The target is bacterial aspartate ammonia-lyase.

Target sequence: MSGQDRKYMTQWSAQFFAAAELARRGYLVSLTLGNAPSADLIVQSPKGTRFTVDVKGQATKNFWLIQKREANPAAHFFILVYLPKSYDPPWYFIVPSDELMKKREEYARKIISRGRPYRDDLGGINWSTAHEYRDKWDCLPP

Starting minibinder sequence: GKARDEEDLADLLLAVMMYIAGPDLEEKRAALRLARRRAEPQKRRFDRRTYAEGRALIDEALRSPDSKESIRRLFEFAERVLRRLRRR

Predicted structure:
């Protein structure tokens, strides 16, 4: 399997794992399968609150590439999914999108303040930053 | 139609992923029973061979749900289905 095929499979596997975990936790989940412009998952909470999710997946404990969002979306979340090659259960990092954008901006400021070149299309957050949100399922609407 | 069948395949794939990620035998069996219902034969199925393959693997996994081999085979099946769903 080529490196591009592995990245493709990791990205889409992450969407299905995130959807499955949400379903296990009582959420109603619809995968958009690339047919919606701003969300990978459309979700309804057990109490009926609707929200959307973008999913990012990776198979290594590395930097998370996160695109900047200009919108100020209400009830939008990121689920970052680490997929171990051992087929051990995935790790999930649950981050409200406005919080993730703040952390993304903090990273950018740190790089610029250190005199390093910064490309916003390669922006995101470090592994250690994302790890602070591990299993933060309580961030999601009940 | 073809779009409806892709939605049905996505539903099957979700149930298979619930099995793989299931934390214990009870939840794994429940996920497999859901997956089996979603893999049942239907006249509207566009890709009947894929559903038949899934069904056979699900039935095998129900006999030994915590088997690493059963998990591996269904994960590999899920990867094949996922690749096809993304080539629209």
């Amino acid at each position: 399997m080529s490196g591009q095929d592995r990245k493709y499979m990791t990205q889409w596997s992450a969407q299905f794992f995130a959807a499955a975990e949400l379903a296990r936790r009582g959420y109603l989940v619809s995968l958009t399968l690339g047919n919606a412009p701003s969300a990978d998952l459309i979700v309804q909470s057990p109490k009926g609150t609707r929200f959307t999710v973008d999913v990012k997946g990776q198979a290594t404990k590395n930097f998370w590439l996160i695109q900047k969002r200009e919108a100020n979306p209400a009830a939008h979340f990121f689920i970052l999914v680490y997929l171990p090659k051992s087929y051990d259960p995935p790790w999930y990092f649950i981050v409200p999108s406005d919080e993730l954008m703040k952390k993304r901006e903090e990273y950018a400021r740190k790089i610029i303040s250190r005199g390093r070149p910064y490309r916003d299309d390669l922006g995101g957050i470090n592994w250690s930053t994302a790890h602070e949100y591990r299993d933060k399922w309580d961030c999601l609407p009940p | 139609g073809k779009a409806r069948d892709e939605e049905d395949l996505a539903d099957l794939l979700l149930a298979v992923m619930m099995y793989i990620a299931g934390p214990d035998l009870e939840e794994k069996r429940a996920a497999l029973r859901l997956a089996r219902r979603r893999a049942e034969p239907q006249k509207r199925r566009f890709d009947r061979r894929t559903y038949a393959e899934g069904r056979a693997l699900i039935d095998e996994a129900l006999r030994s749900p915590d088997s690493k081999e059963s998990i591996r085979r269904l994960f590999e099946f899920a990867e094949r289905v996922l690749r096809r769903l993304r080539r629209r």

Every structure and binding outcome here is a computed prediction, untested by experiment.

## Round 1: Leu82Ile

Problem: Leu82, in the binder's fourth helix, rests against target Met9, Trp12 and Phe16. Does Leu82Ile improve recognition of the target?

Solution: Yes, predicted recognition improves greatly, and this variant becomes the current lead. Isoleucine keeps those partners and adds target Ser13, which binder Met17 now touches too. Branching closer to the backbone probably fits the same hydrophobic bulk more snugly against the target helix.

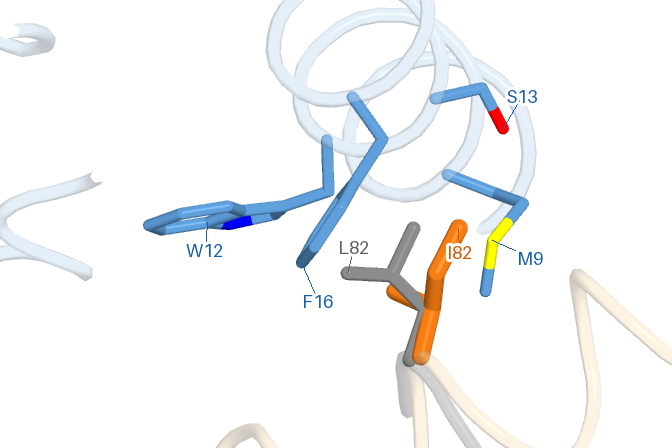
Leu82Ile, with the old side chain in gray, the new one in orange, and target Met9, Trp12, Ser13 and Phe16 in blue. These views use one predicted model apiece and draw its polar contacts as dashes; the text follows the consensus of the predictions, so the two can differ.

## Round 2: Arg86Gln

Problem: One turn along, binder Arg86 lies against target Trp12 and hydrogen-bonds to the backbone of target Leu33. Would Arg86Gln make binding worse or better?

Solution: Far worse, in the prediction. Glutamine touches target Tyr8 and Trp12 but loses the backbone bond. A polar amide beside these aromatic rings seems poor compensation.

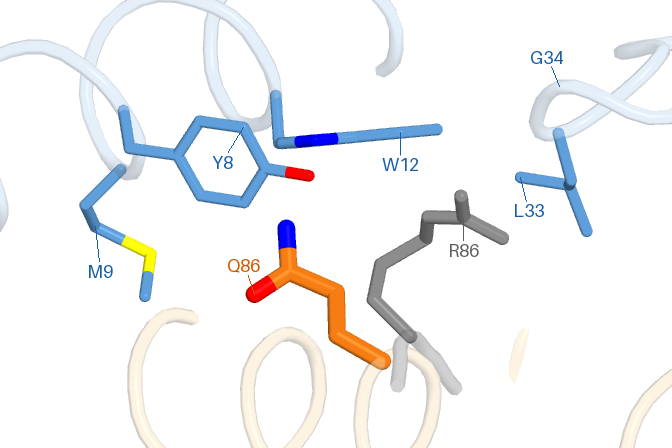
Arg86Gln beside target Tyr8, Trp12 and Leu33.

## Round 3: Phe75Pro

Problem: Phe75, also in the binder's fourth helix, meets the rings of target Phe17 and Tyr87. What is the verdict on Phe75Pro?

Solution: It is predicted to be highly detrimental. The variant cannot be placed reliably on the target, so its contacts are unknown. Proline removes the aromatic ring and tends to disrupt helices, and either effect could contribute.

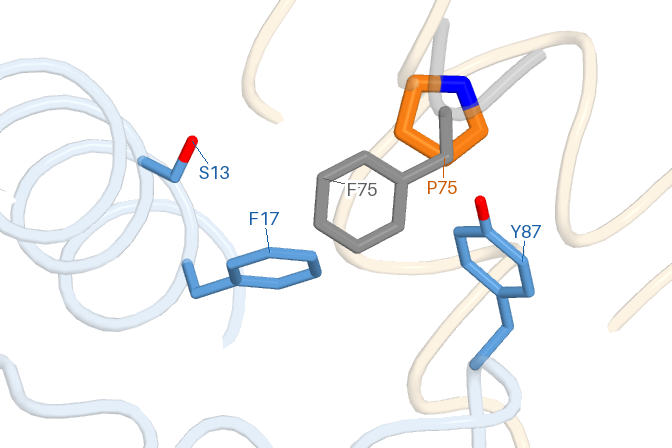
Phe75Pro laid onto the earlier design's pose, with target Ser13, Phe17 and Tyr87.

## Round 4: Ile82Val

Problem: The current lead's Ile82 sits among target Met9, Trp12, Ser13 and Phe16. Should we worry that Ile82Val might wreck binding?

Solution: Yes, binding is predicted to worsen sharply, so isoleucine stays. Valine keeps the other partners but no longer reaches target Ser13. It branches like isoleucine but is a carbon smaller, suggesting that this site needs reach as well as shape.

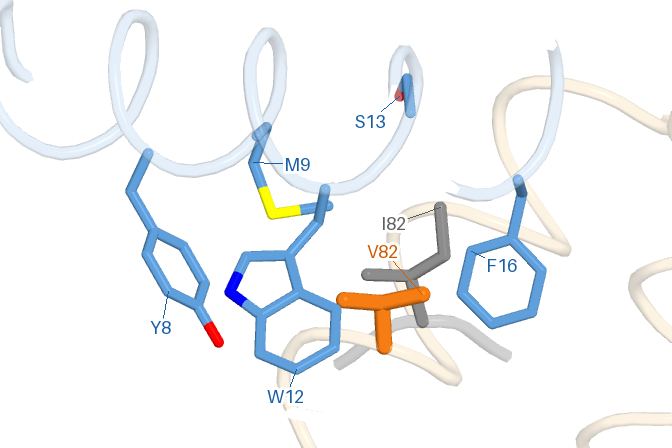
Ile82Val among target Met9, Trp12, Ser13 and Phe16.

## Round 5: Arg72Tyr

Problem: Arg72, in the binder's fourth helix, leans on Tyr87 in a target loop. Does Arg72Tyr confer improved recognition?

Solution: No, computed recognition worsens. Tyrosine still touches target Tyr87, but the salt bridge between binder Lys68 and target Asp88 disappears. Accommodating the ring may shift how the helix meets this loop.

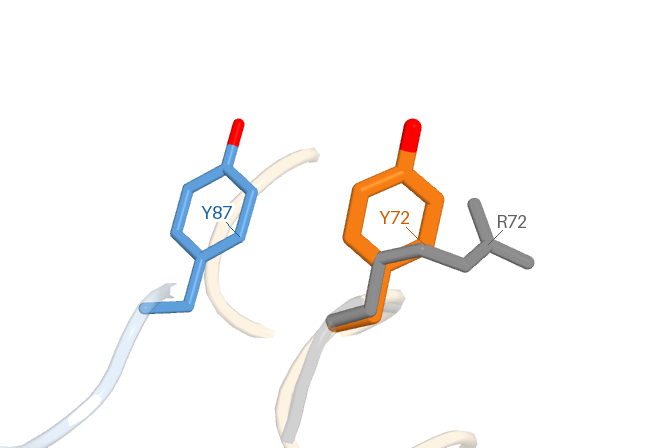
Arg72Tyr next to target Tyr87.

## Round 6: Glu76Tyr

Problem: Binder Glu76, a turn further along, only grazes target Tyr87. Would Glu76Tyr make this a worse binder or a better one?

Solution: A much worse one, by prediction. No dependable bound arrangement emerges, and glutamate's faint contact does not explain so large a loss.

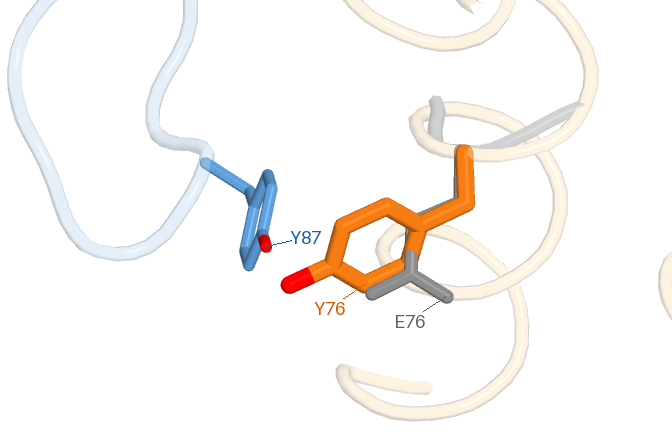
Glu76Tyr laid onto the earlier design's pose, near target Tyr87.

## Round 7: Glu79Ala

Problem: Glu79, in the binder's fourth helix, lies against target Met9. What is the verdict on Glu79Ala?

Solution: The computed effect is detrimental. Alanine hardly reaches target Met9, and binder Arg83 loses its own contact with that residue. The cost may come from losing glutamate's charge as well as its packing.

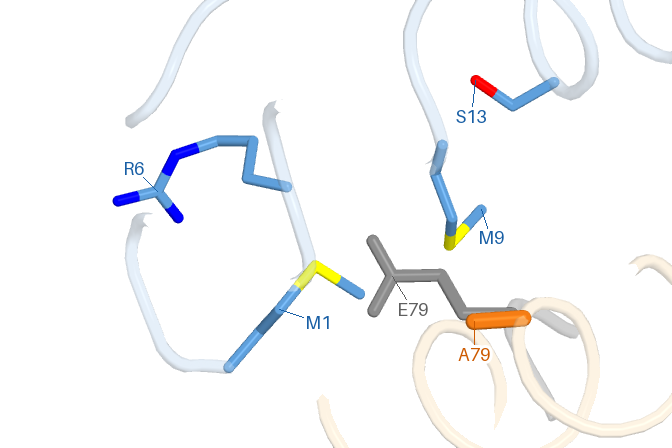
Glu79Ala with target Arg6, Met9 and Ser13.

## Round 8: Arg86Phe

Problem: Binder Arg86 still touches target Trp12 and bonds to the backbone of target Leu33. Is there reason to fear that Arg86Phe spoils binding?

Solution: No, it seems to leave predicted binding about the same, and the current lead is kept. Phenylalanine contacts target Trp12, Phe16 and Leu33 and makes a backbone hydrogen bond with target Tyr8, while binder Ala10 gains contact with target Phe16. The added packing may roughly repay the loss of arginine's bond.

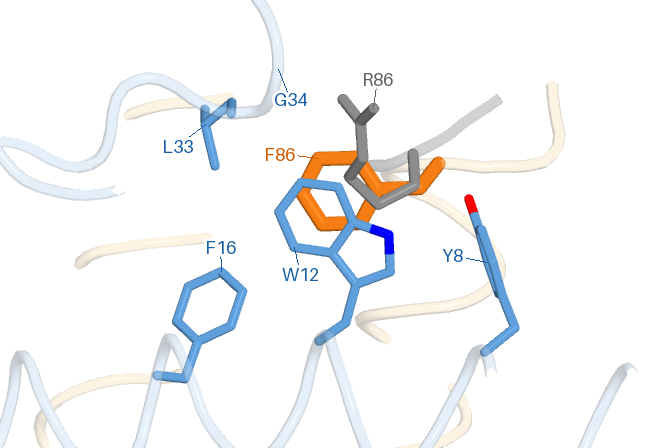
Arg86Phe among target Tyr8, Trp12, Phe16 and Leu33.

## Round 9: Glu79Met

Problem: Binder Glu79 is a charged residue touching the target's nonpolar Met9. Does Glu79Met improve recognition?

Solution: No, recognition is predicted to worsen, even though methionine keeps target Met9 and adds target Ser13. With both a short and a long nonpolar replacement falling behind, the carboxylate itself probably matters, perhaps because the target's positive Arg6 is nearby.

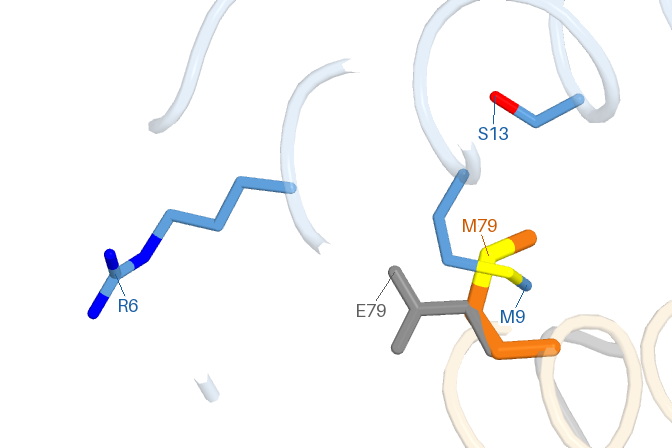
Glu79Met beside target Arg6, Met9 and Ser13.

## Round 10: Glu27Gln

Problem: Glu27, in the binder's second helix, forms a salt bridge with target Arg24. Would binding be worse or better with Glu27Gln?

Solution: Modelled binding is far worse. Glutamine still hydrogen-bonds to target Arg24, but the charge pairing is gone, and binder Leu14 loses contact with target Phe16. Since glutamate and glutamine are nearly the same shape, the negative charge is the likely difference.

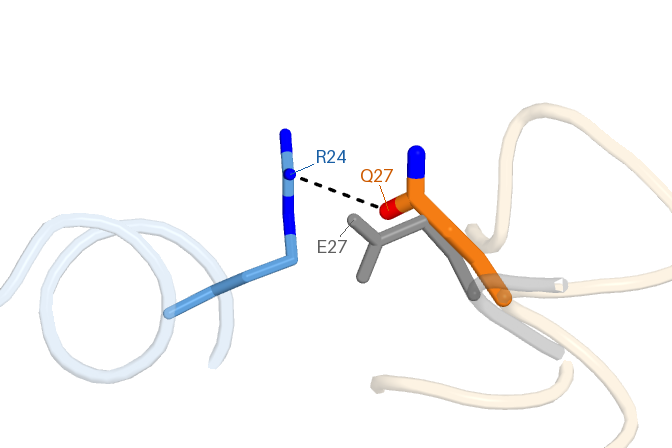
Glu27Gln facing target Arg24.

## Round 11: Phe75Ser

Problem: Binder Phe75 remains against target Phe17 and Tyr87. How should we judge Phe75Ser?

Solution: As strongly detrimental in the prediction, which yields no trustworthy bound structure. Serine lacks proline's backbone constraint yet also fares badly, pointing to the missing ring as a shared cause.

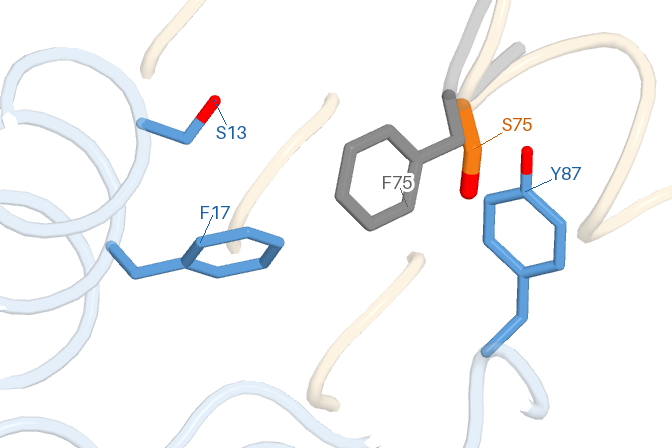
Phe75Ser with target Ser13, Phe17 and Tyr87.

## Round 12: Leu14Tyr

Problem: Leu14, in the binder's first helix, nestles against target Phe16, Ala19, Ala20 and Leu31. Should Leu14Tyr worry us?

Solution: Yes, binding is predicted to worsen greatly, and the variant's placement is too uncertain to read contacts from. The target's small alanines probably let the helices approach closely, leaving little room for a long, rigid ring with a polar tip.

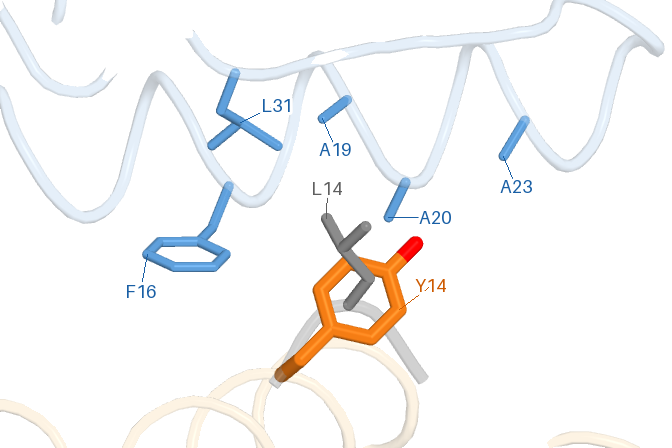
Leu14Tyr among target Phe16, Ala19, Ala20 and Leu31.

## Round 13: Arg86Leu

Problem: Binder Arg86 combines contact with target Trp12 and a hydrogen bond to the backbone of target Leu33. Does Arg86Leu confer improved recognition?

Solution: Yes, predicted recognition improves, and Leu82Ile + Arg86Leu becomes the current lead. Leucine settles against target Tyr8 and Trp12, although the backbone bond is lost and binder Leu14 parts from target Leu31. Glutamine touches the same rings and fares badly, so nonpolar character probably matters. Phenylalanine's mere tie with arginine suggests that size and shape count too.

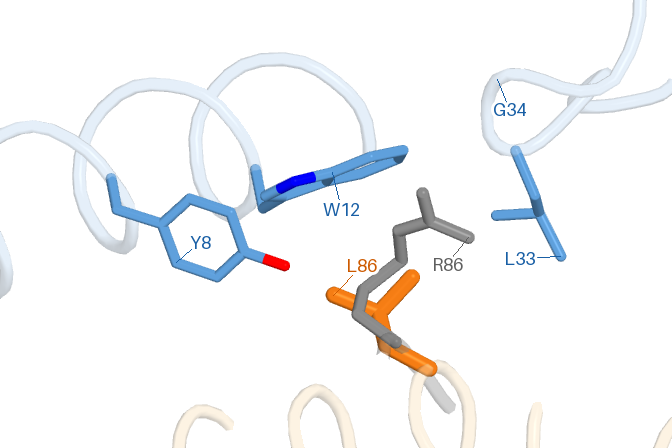
Arg86Leu beside target Tyr8, Trp12 and Leu33.

## Round 14: Gly22Ala

Problem: Gly22, in the loop after the binder's first helix, just brushes target Pro89. Would Gly22Ala make binding worse or better?

Solution: Neither, as far as the prediction can tell, so glycine stays. Alanine makes the same marginal contact, and its methyl group apparently finds little to engage.

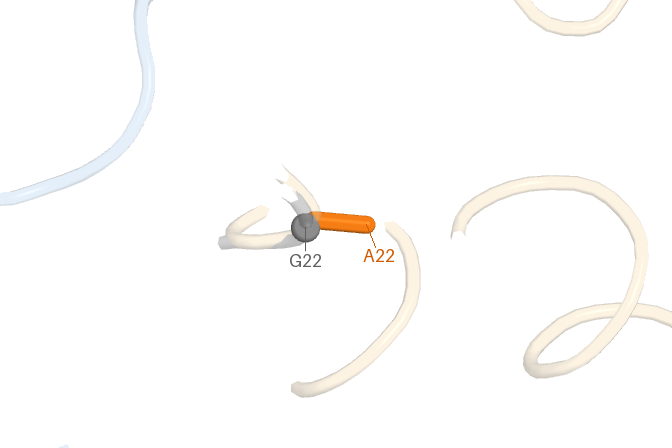
Gly22Ala, with no target residue close enough to be drawn.

## Round 15: Leu85Lys

Problem: Leu85, near the end of the binder's fourth helix, touches target Phe16. What is the verdict on Leu85Lys?

Solution: It is computed to be very detrimental. Lysine finds no lasting target contact. Elsewhere, binder Ala10 and Leu86 gain target Phe16, and binder Leu14 regains target Leu31. However, binder Ala21 loses target Pro90, binder Ile82 loses target Ser13, and binder Lys68 loses its hydrogen bond to the backbone of target Ser86. A charge beside this hydrophobic patch may shift the whole binder into a poorer fit.

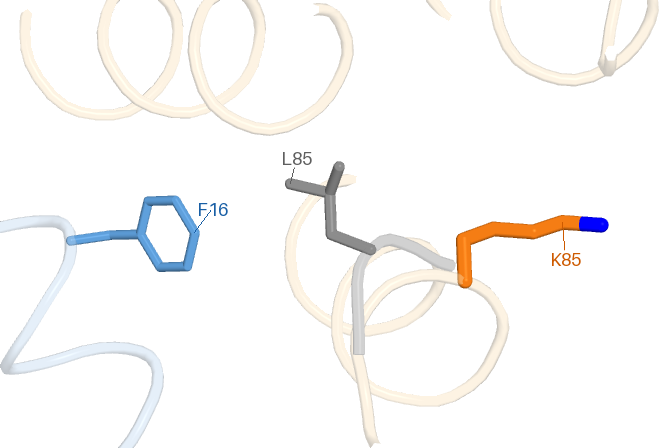
Leu85Lys near target Phe16.

## Round 16: Leu13Phe

Problem: Leu13, in the binder's first helix, also rests on target Phe16. Should we be concerned that Leu13Phe might ruin binding?

Solution: Yes, binding is expected to be much worse. Phenylalanine still meets target Phe16. Binder Phe75 now touches target Ser13, and binder Glu76 and Glu79 hydrogen-bond to target Tyr87 and Ser13, respectively. Yet binder Ile82 loses target Trp12 and Ser13, and binder Ala21 loses target Pro90. The larger ring may pry apart packing that is worth more than the new bonds.

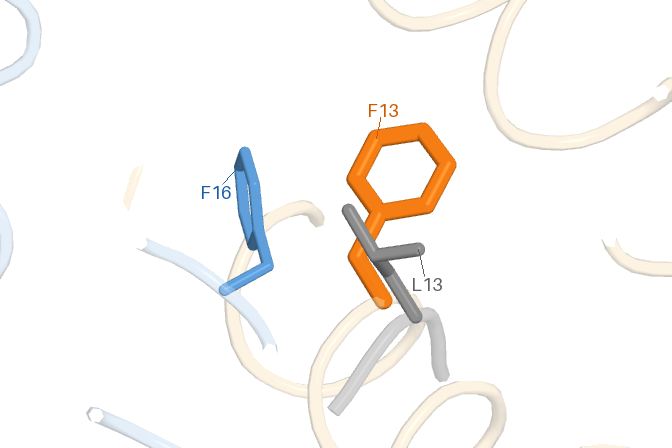
Leu13Phe next to target Phe16.

## Round 17: Phe75His

Problem: Binder Phe75 has target Phe17 and Tyr87 as its partners. Does Phe75His improve recognition?

Solution: No; predicted recognition is essentially unaffected, and phenylalanine stays. Histidine keeps both partners, though binder Lys68 loses its bond to the backbone of target Ser86. Set beside proline and serine, this suggests that a flat aromatic ring is the main requirement, and that a smaller, more polar one will serve.

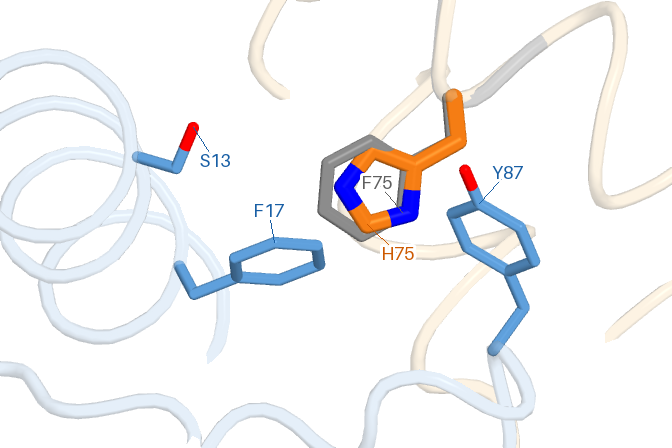
Phe75His with target Ser13, Phe17 and Tyr87.

## Round 18: Glu69Asp

Problem: Glu69, early in the binder's fourth helix, has no persistent contact with the target. Would Glu69Asp make binding worse or better?

Solution: Neither; computed binding is about the same, and the current lead stands. Aspartate likewise finds no regular partner, so shortening the side chain while keeping its charge probably changes little at the interface.

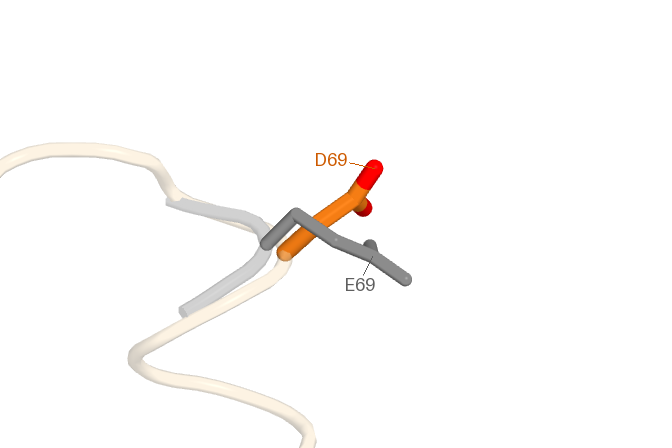
Glu69Asp, with no target residue near enough to be shown.

## What the predictions favor

The best design overall is Leu82Ile + Arg86Leu. Its interface is modelled with confidence, and it is predicted to bind far better than the starting design.

Final sequence: GKARDEEDLADLLLAVMMYIAGPDLEEKRAALRLARRRAEPQKRRFDRRTYAEGRALIDEALRSPDSKESIRRLFEFAERVIRRLLRR

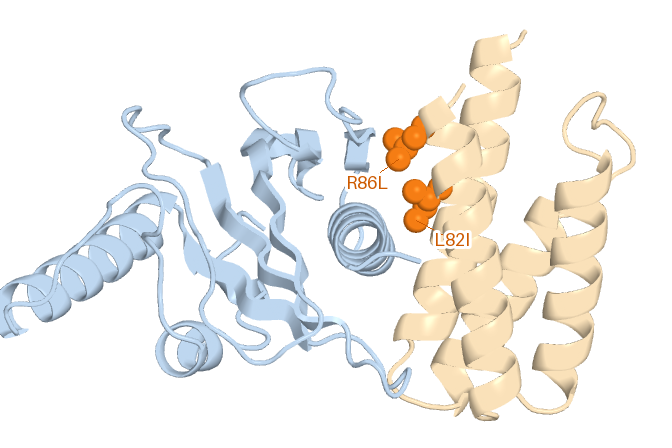
The final complex, with the target in pale blue, the binder in pale orange, and the Leu82Ile + Arg86Leu side chains as orange spheres.

The predictions favor a closely fitted hydrophobic face against the target's helical stretch from Tyr8 to Ala20. At binder position 82, isoleucine does much better than leucine or valine, and at 86 leucine is the best residue tried against target Tyr8 and Trp12. Binder positions 13, 14 and 85 favor their leucines around target Phe16, while position 75 calls for an aromatic ring, phenylalanine or histidine, against target Phe17 and Tyr87. Binder Met17, Met18, Ile20 and Ala21 extend this face, though no substitution tests them.

Around that core, the predictions favor keeping complementary charges. In the final model, binder Glu27 pairs with target Arg24, binder Glu79 with target Arg6, and binder Lys68 with target Asp88. Binder Arg72 and Glu76 are both preferred to tyrosine.

The binder changes they disfavor are larger rings at 13 and 14, lysine at 85, glutamine at 86, loss of the aromatic ring at 75, and loss of the negative charge at 27 or 79. Extra contacts alone do not ensure better predicted binding, especially when existing packing or charge is given up to make them.